# Side-chain changes in a nanobody against antibiotic biosynthesis monooxygenase

The surface this nanobody covered on antibiotic biosynthesis monooxygenase, from Actinomycetes, comprised a charged helix, a hydrophobic cleft between helices and strands, and a long polar loop. All structures and binding outcomes came from computer prediction, with nothing measured in the lab.

Target: MSVVKINVLSVPEAQGEELEARFAKRAHSVDQAPGFEGFQMLRPTAGTESYYIVTQWDSEESFQAWAAQRTHRGPNESLSKQEGLLEFEIVEFD

Starting nanobody: EVQLVESGGGLVQPGGSLTLSCAASGFTISDYLMAWYRQAPGKKRELVAFILDDDFPVYMDSVKGRFTISRDNAKNSVYLQMNSLRAEDTAVYYCAALDPFGFVSSWGQGTLVTVSS

Predicted structure:
Amino acid sequence: MSVVKINVLSVPEAQGEELEARFAKRAHSVDQAPGFEGFQMLRPTAGTESYYIVTQWDSEESFQAWAAQRTHRGPNESLSKQEGLLEFEIVEFD
Amino acid sequence: EVQLVESGGGLVQPGGSLTLSCAASGFTISDYLMAWYRQAPGKKRELVAFILDDDFPVYMDSVKGRFTISRDNAKNSVYLQMNSLRAEDTAVYYCAALDPFGFVSSWGQGTLVTVSS
Repeated sequence: MSVVKINVLSVPEAQGEELEARFAKRAHSVDQAPGFEGFQMLRPTAGTESYYIVTQWDSEESFQAWAAQRTHRGPNESLSKQEGLLEFEIVEFD
Repeated sequence: EVQLVESGGGLVQPGGSLTLSCAASGFTISDYLMAWYRQAPGKKRELVAFILDDDFPVYMDSVKGRFTISRDNAKNSVYLQMNSLRAEDTAVYYCAALDPFGFVSSWGQGTLVTVSS
């Protein structure tokens, strides 16, 4: 079941273009992670003032395995302390 | 062992200044996005500022113009200069190392900043 993990970044408008350019350089730095399905950076236009850093993974397990390699907490520690983290499952339709 | 150790917190009057330091060990900060977060009582930990691996800083609106993030890769350290402090800046401040997507890979223990007359 594909999952989506979103990091919500409240970035002042004046810094947005420079941030986008720098995230573009990073877009491929983790392409080889097992189960990684893609990366999108969403620029706010209406309804929010925040950027959304959207990642898609083929499963929760794939995301957790990658996250565990990057965190220095025990395997049961939550990312929920980080404000701006949103977690979704993709609802599939026919 | 990977560690982030914050220092420099304390009690300061409104309008005052503090410099926070974060010393990293067990990994090289130059490969990470480095950030300062803060957590006020009863609130979730919120991003304050982060600095990209090419030293480009990004600030949240609440602190832009008052706070400056910097890093010294040779000392494996990150700094937060806080000027024009306000009561609403009272919080525990955390240093963090972020992966390329902005997820936190390591947290420091936190240092308390109290802004009170």

Each variant was built on the best design so far, the incumbent. Numbering ran sequentially along each chain, without an antibody scheme. Changed residues always belonged to the binder, and their contact partners to the target.

## P100Q/S105A

In CDR3, Pro100 rested against target Arg26, while Ser105 hydrogen-bonded to the backbones of Arg70 and His72. Computed against the starting design, the pair was positive for binding and was kept.

Gln100 retained Arg26 and added a hydrogen bond to Ser29, whereas Ala105 only grazed the long loop. Neither change could be credited separately.

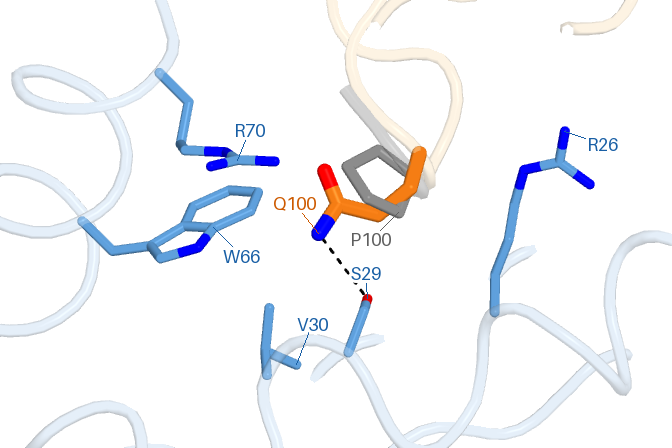
P100Q, with the old side chain gray, the new one orange, and target residues including Arg26 and Ser29 blue. The close-ups each come from a single predicted structure, whose polar contacts are dashed; the text counts only contacts that most of the models share.

## Y59H

Tyr59 in CDR2 hydrogen-bonded through its backbone to target Gln15. For the Y59H variant, predicted binding persisted essentially unchanged, and the incumbent stayed.

His59 hardly reached Gln15, but the backbone of binder Pro57 picked up a bond to it, which may have compensated.

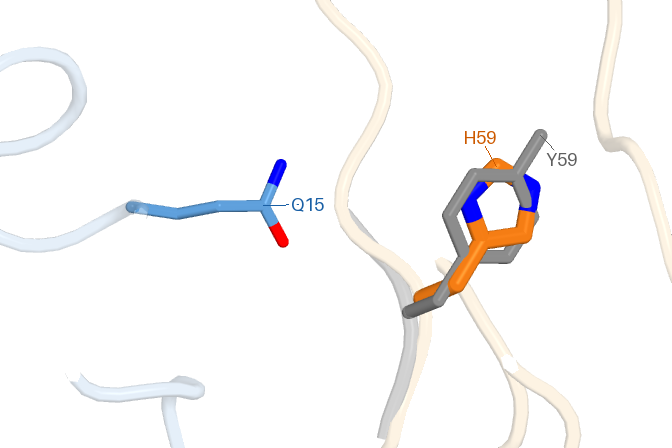
Y59H beside target Gln15.

## Y59N

Asparagine next replaced the same tyrosine, with its backbone bond to Gln15. In the model, Y59N appeared neutral and was set aside.

Again the bond shifted to binder Pro57, suggesting that the tyrosine ring mattered little.

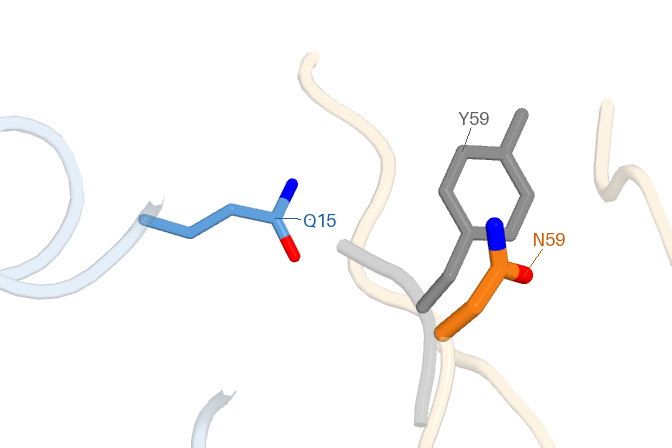
Y59N beside target Gln15.

## V58L/V104L

Val58 in CDR2 brushed target Val11, Gln15 and Leu19, while Val104 in CDR3 lay against Gln82 and made a backbone bond to it. Against the incumbent, the double leucine was predicted to be equivalent and was not adopted.

Leu58 settled onto Gln15 and Leu19, and the Leu104 backbone bonded to Arg70 instead of Gln82. Binder Trp107 also left Gln82, so gains and losses plausibly cancelled.

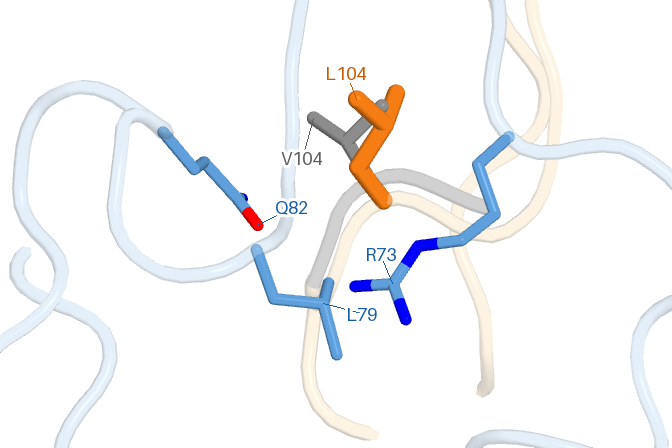
V104L with target Arg73, Leu79 and Gln82.

## Y59Q/Q100W

Tyr59 had its backbone bond to Gln15, and Gln100 touched Arg26 and bonded to Ser29. With glutamine and tryptophan swapped in, modelled binding ended up much like that of the incumbent, which remained.

Both hydrogen bonds disappeared, although Trp100 still leaned on Arg26. Either the bonds contributed little, or added packing by binder Phe56 offset them.

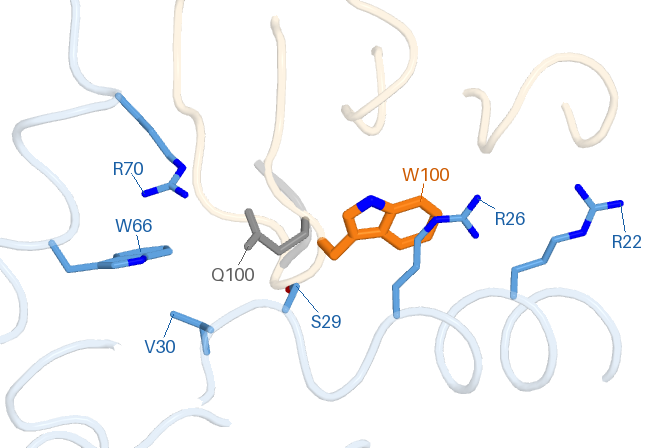
Q100W with target residues including Arg26, Ser29 and Val30.

## Y32V

Tyr32 in CDR1 made only glancing contact with target Arg70. The computed effect of valine there was positive for binding, and Y32V was carried forward.

Val32 packed against His72, as did binder Phe27, while binder Val2 reached Arg73 and Gly74. The smaller side chain probably let the target's long loop nestle closer.

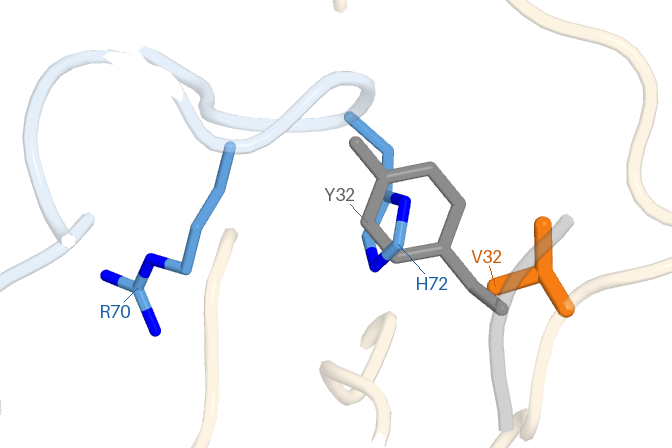
Y32V with target Arg70 and His72.

## G102Y

Gly102 in CDR3 offered just a backbone hydrogen bond to target Asn7. For the G102Y variant, predicted binding improved, making it the incumbent.

Tyr102 preserved that bond and set its ring among Leu9, Leu19, Phe23 and Ile53. It likely filled hydrophobic space that glycine, having no side chain, had left empty.

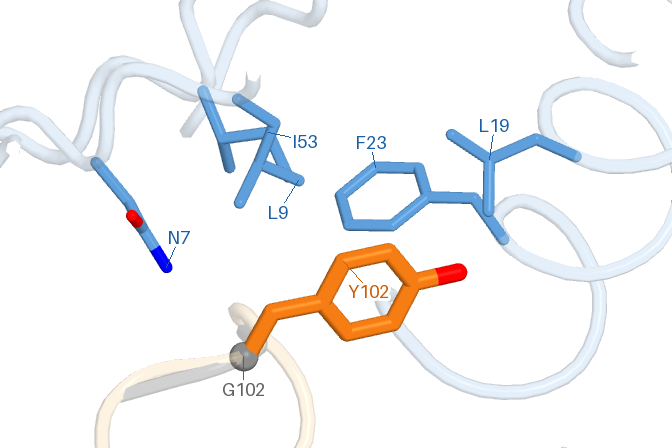
G102Y with target Asn7, Leu9, Leu19, Phe23 and Ile53.

## V58Y/L98Q

Val58 now touched target Gln15, and Leu98 in CDR3 made a backbone bond to His72. According to the prediction, the pair appeared to compromise binding, and it was dropped.

Tyr58 added packing and hydrogen bonds with Glu18 and Leu19, and Gln98 kept the His72 bond. These contacts did not explain the decline, a reminder that extra contacts need not help.

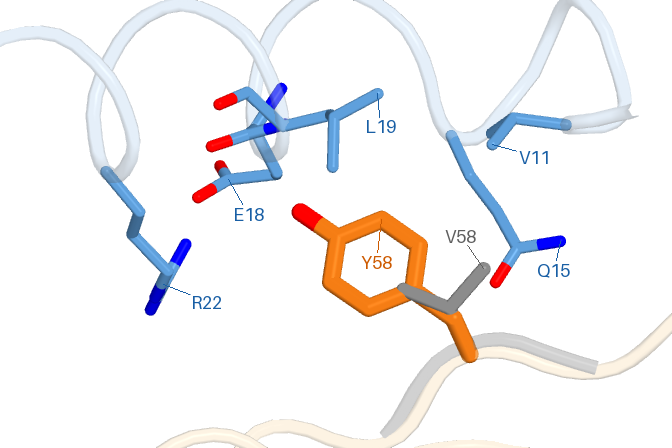
V58Y with target residues including Gln15, Glu18 and Leu19.

## D31G

Asp31 in CDR1 scarcely met target Arg26. D31G and the incumbent were computed to be equivalent, so aspartate stayed.

Gly31 was similarly remote, suggesting that there had been little interaction to lose.

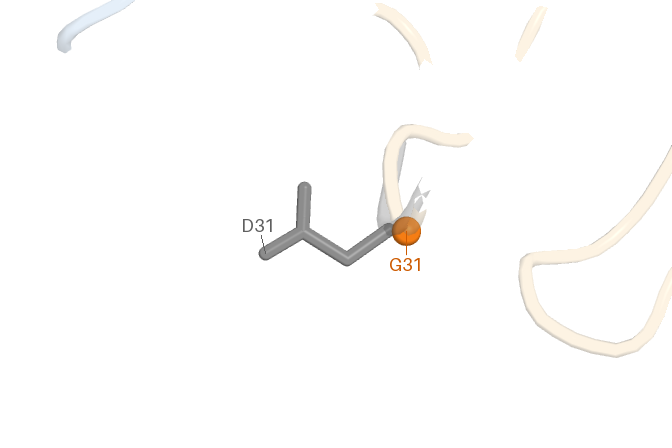
D31G, with no target residue near enough to draw.

## D31G/P57N

The same change was then paired with one in CDR2, where Pro57 skimmed target Gln15. With both swapped in, the nanobody became a stronger predicted binder and the new incumbent.

The backbones of Gly31 and Asn57 bonded to Arg26 and Gln15, respectively, and binder Asp53 moved its salt bridge from Arg26 to Arg22. Since D31G alone had been neutral, P57N seemed necessary, by itself or together with glycine. Removing proline's ring may have let CDR2 adjust.

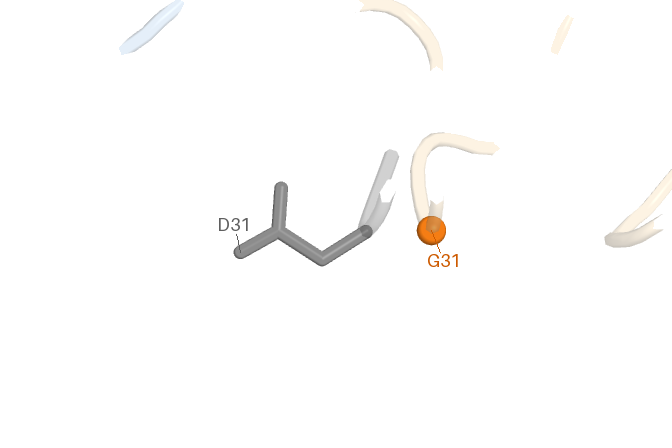
D31G, shown without target residues because none lay close enough.

## Q100P

Gln100, which touched target Arg26 and Val30 and bonded to Ser29, was returned to proline. The computed outcome was flat for binding, and glutamine was retained.

Pro100 kept both packing contacts without the hydrogen bond. That hinted that S105A had driven the earlier gain, although the surrounding design had since changed.

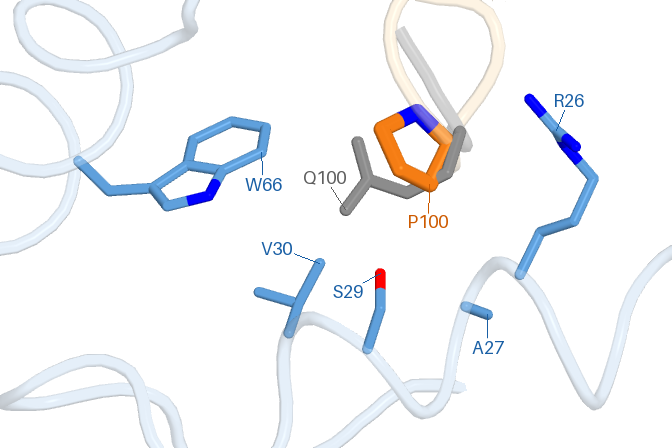
Q100P with target residues including Arg26, Ser29 and Val30.

## V58L/V104P

Val58 sat against target Val11, while Val104 packed against Gln82 and made backbone bonds to Arg70 and Gln82. For this variant, binding was expected to deteriorate, so the incumbent stood.

Leu58 touched Val11 and Pro12. Pro104 met Leu85 but lost both bonds. Proline, which lacks a backbone amide hydrogen, was the likelier cause, since V58L had been tolerated in an earlier pair.

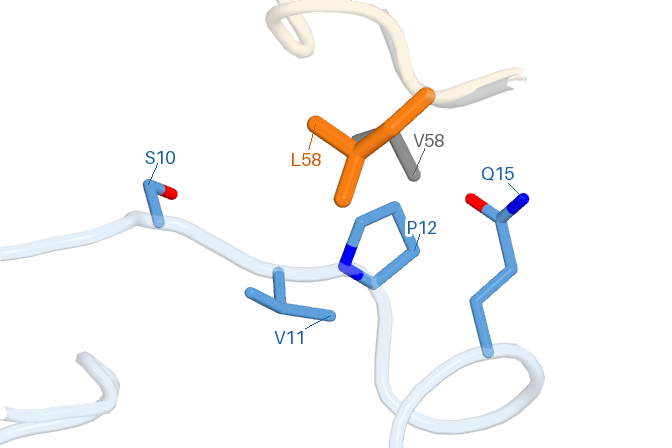
V58L with target Ser10, Val11, Pro12 and Gln15.

## L52Y/Y102T

Leu52 in CDR2 lay along target Arg22 and Arg26. Tyr102 contacted Leu9, Leu19 and Ile53, with backbone bonds to Asn7 and Gln82. Relative to the incumbent, predicted binding was weaker, and the pair was discarded.

Tyr52 kept only Arg22. Thr102 added a side-chain bond to Asn7 and touched Leu9 and Phe23, but lost Leu19, Ile53 and Gln82. A less fully occupied cleft was a plausible reason, though L52Y could also have contributed.

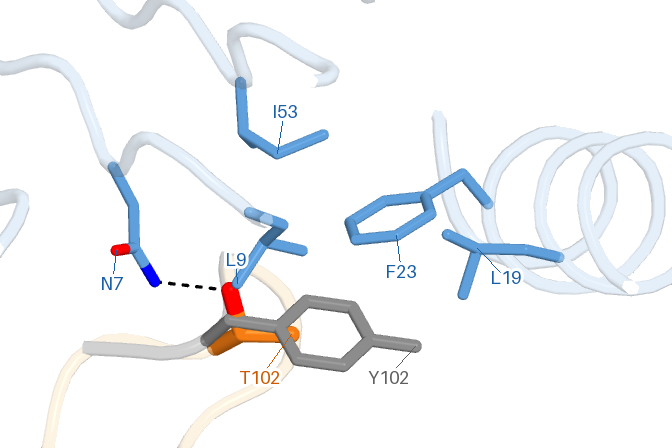
Y102T with target Asn7, Leu9, Leu19, Phe23 and Ile53.

## F56W/A105Q

Phe56 in CDR2 covered target Glu18, Leu19 and Arg22. Ala105 fitted against Arg70 and His72, bonding backbone to backbone with Gly74. Swapping in both larger residues gave a weaker modelled binder, which was not kept.

Trp56 retained the same partners, whereas Gln105 engaged Ala67, Arg70 and Thr71. Binder Val2 and Phe27 lost loop contacts, suggesting that glutamine had displaced the loop, although neither change was tested alone.

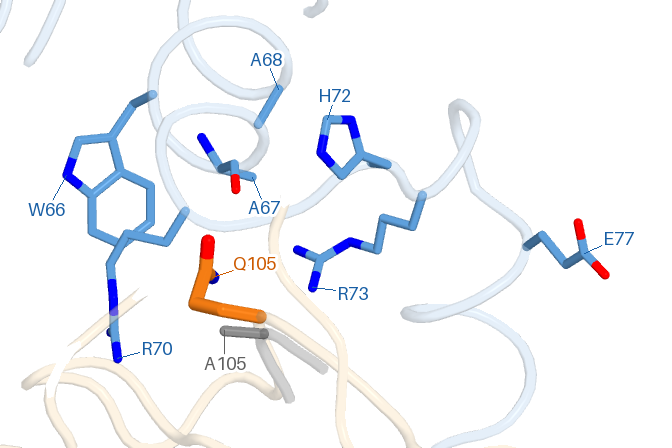
A105Q with target residues including Ala67, Arg70 and His72.

## D55Q

Asp55 in CDR2 formed a salt bridge with target Arg22. By prediction, D55Q appeared neutral, leaving the incumbent in place.

Gln55 hardly contacted Arg22. The bridge seemed dispensable, perhaps because binder Asp53 also paired with that arginine.

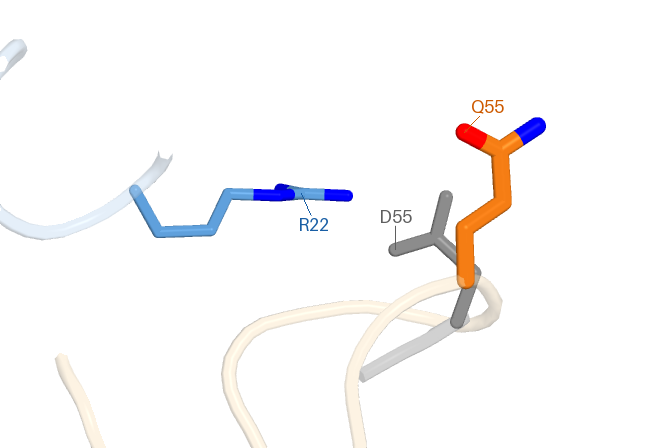
D55Q beside target Arg22.

## G31D/A105D

Gly31 had its backbone bond to target Arg26, and Ala105 held Arg70, His72 and Gly74. Compared with the incumbent, this variant was predicted to bind far more weakly and was rejected.

Asp31 had no stable contact. Asp105 formed a salt bridge with Arg70 but lost His72 and Gly74, while binder Leu98 and Val104 lost backbone bonds to the loop. Because earlier incumbents had carried Asp31, loop disruption by Asp105 seemed the likelier main cause.

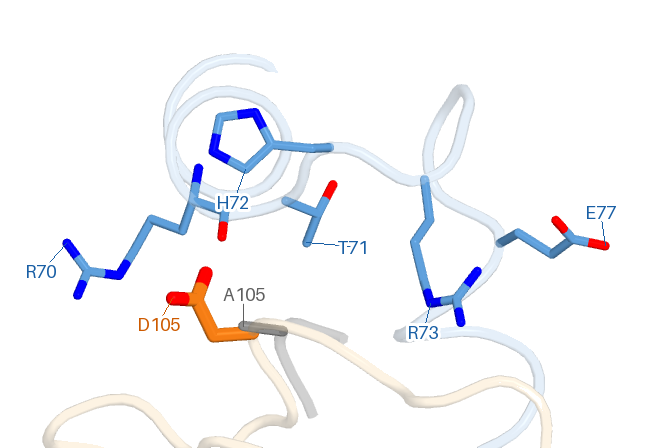
A105D with target Arg70, Thr71, His72, Arg73 and Glu77.

## The resulting design: D31G/Y32V/P57N/P100Q/G102Y/S105A

The incumbent established by D31G/P57N was the best overall, with a confidently modelled interface and far better predicted binding than the start.

Final nanobody: EVQLVESGGGLVQPGGSLTLSCAASGFTISGVLMAWYRQAPGKKRELVAFILDDDFNVYMDSVKGRFTISRDNAKNSVYLQMNSLRAEDTAVYYCAALDQFYFVASWGQGTLVTVSS

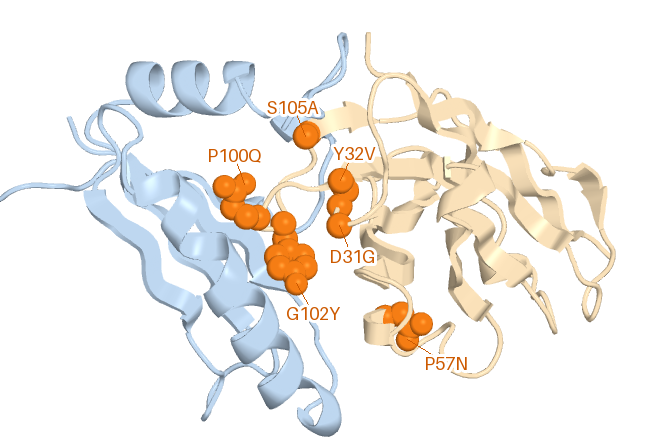
The final complex, with the target pale blue, the binder pale orange and side chains differing from the start as orange spheres.

## What this target wanted from a binder

The predictions favored an aromatic CDR3 core. Binder Phe101, Tyr102 and Phe103 occupied the hydrophobic cleft around target Asn7, although only position 102 was varied. Beside the target's His72 loop, they favored compact binder residues, valine at 32 and alanine at 105, along with backbone hydrogen bonds from CDR3.

Along the charged helix, binder Leu52 and Phe56 supplied packing, Asp53 paired with target Arg22, and Gly31 with Asn57 added backbone bonds. Binder positions 55, 59 and 100 tolerated the alternatives tried.

The predictions disfavored variants carrying glutamine or aspartate at 105, proline at 104 or threonine at 102, as well as V58Y/L98Q, though each warning came from paired changes. Overall, they favored filling the cleft and preserving the loop's close fit over adding isolated polar contacts.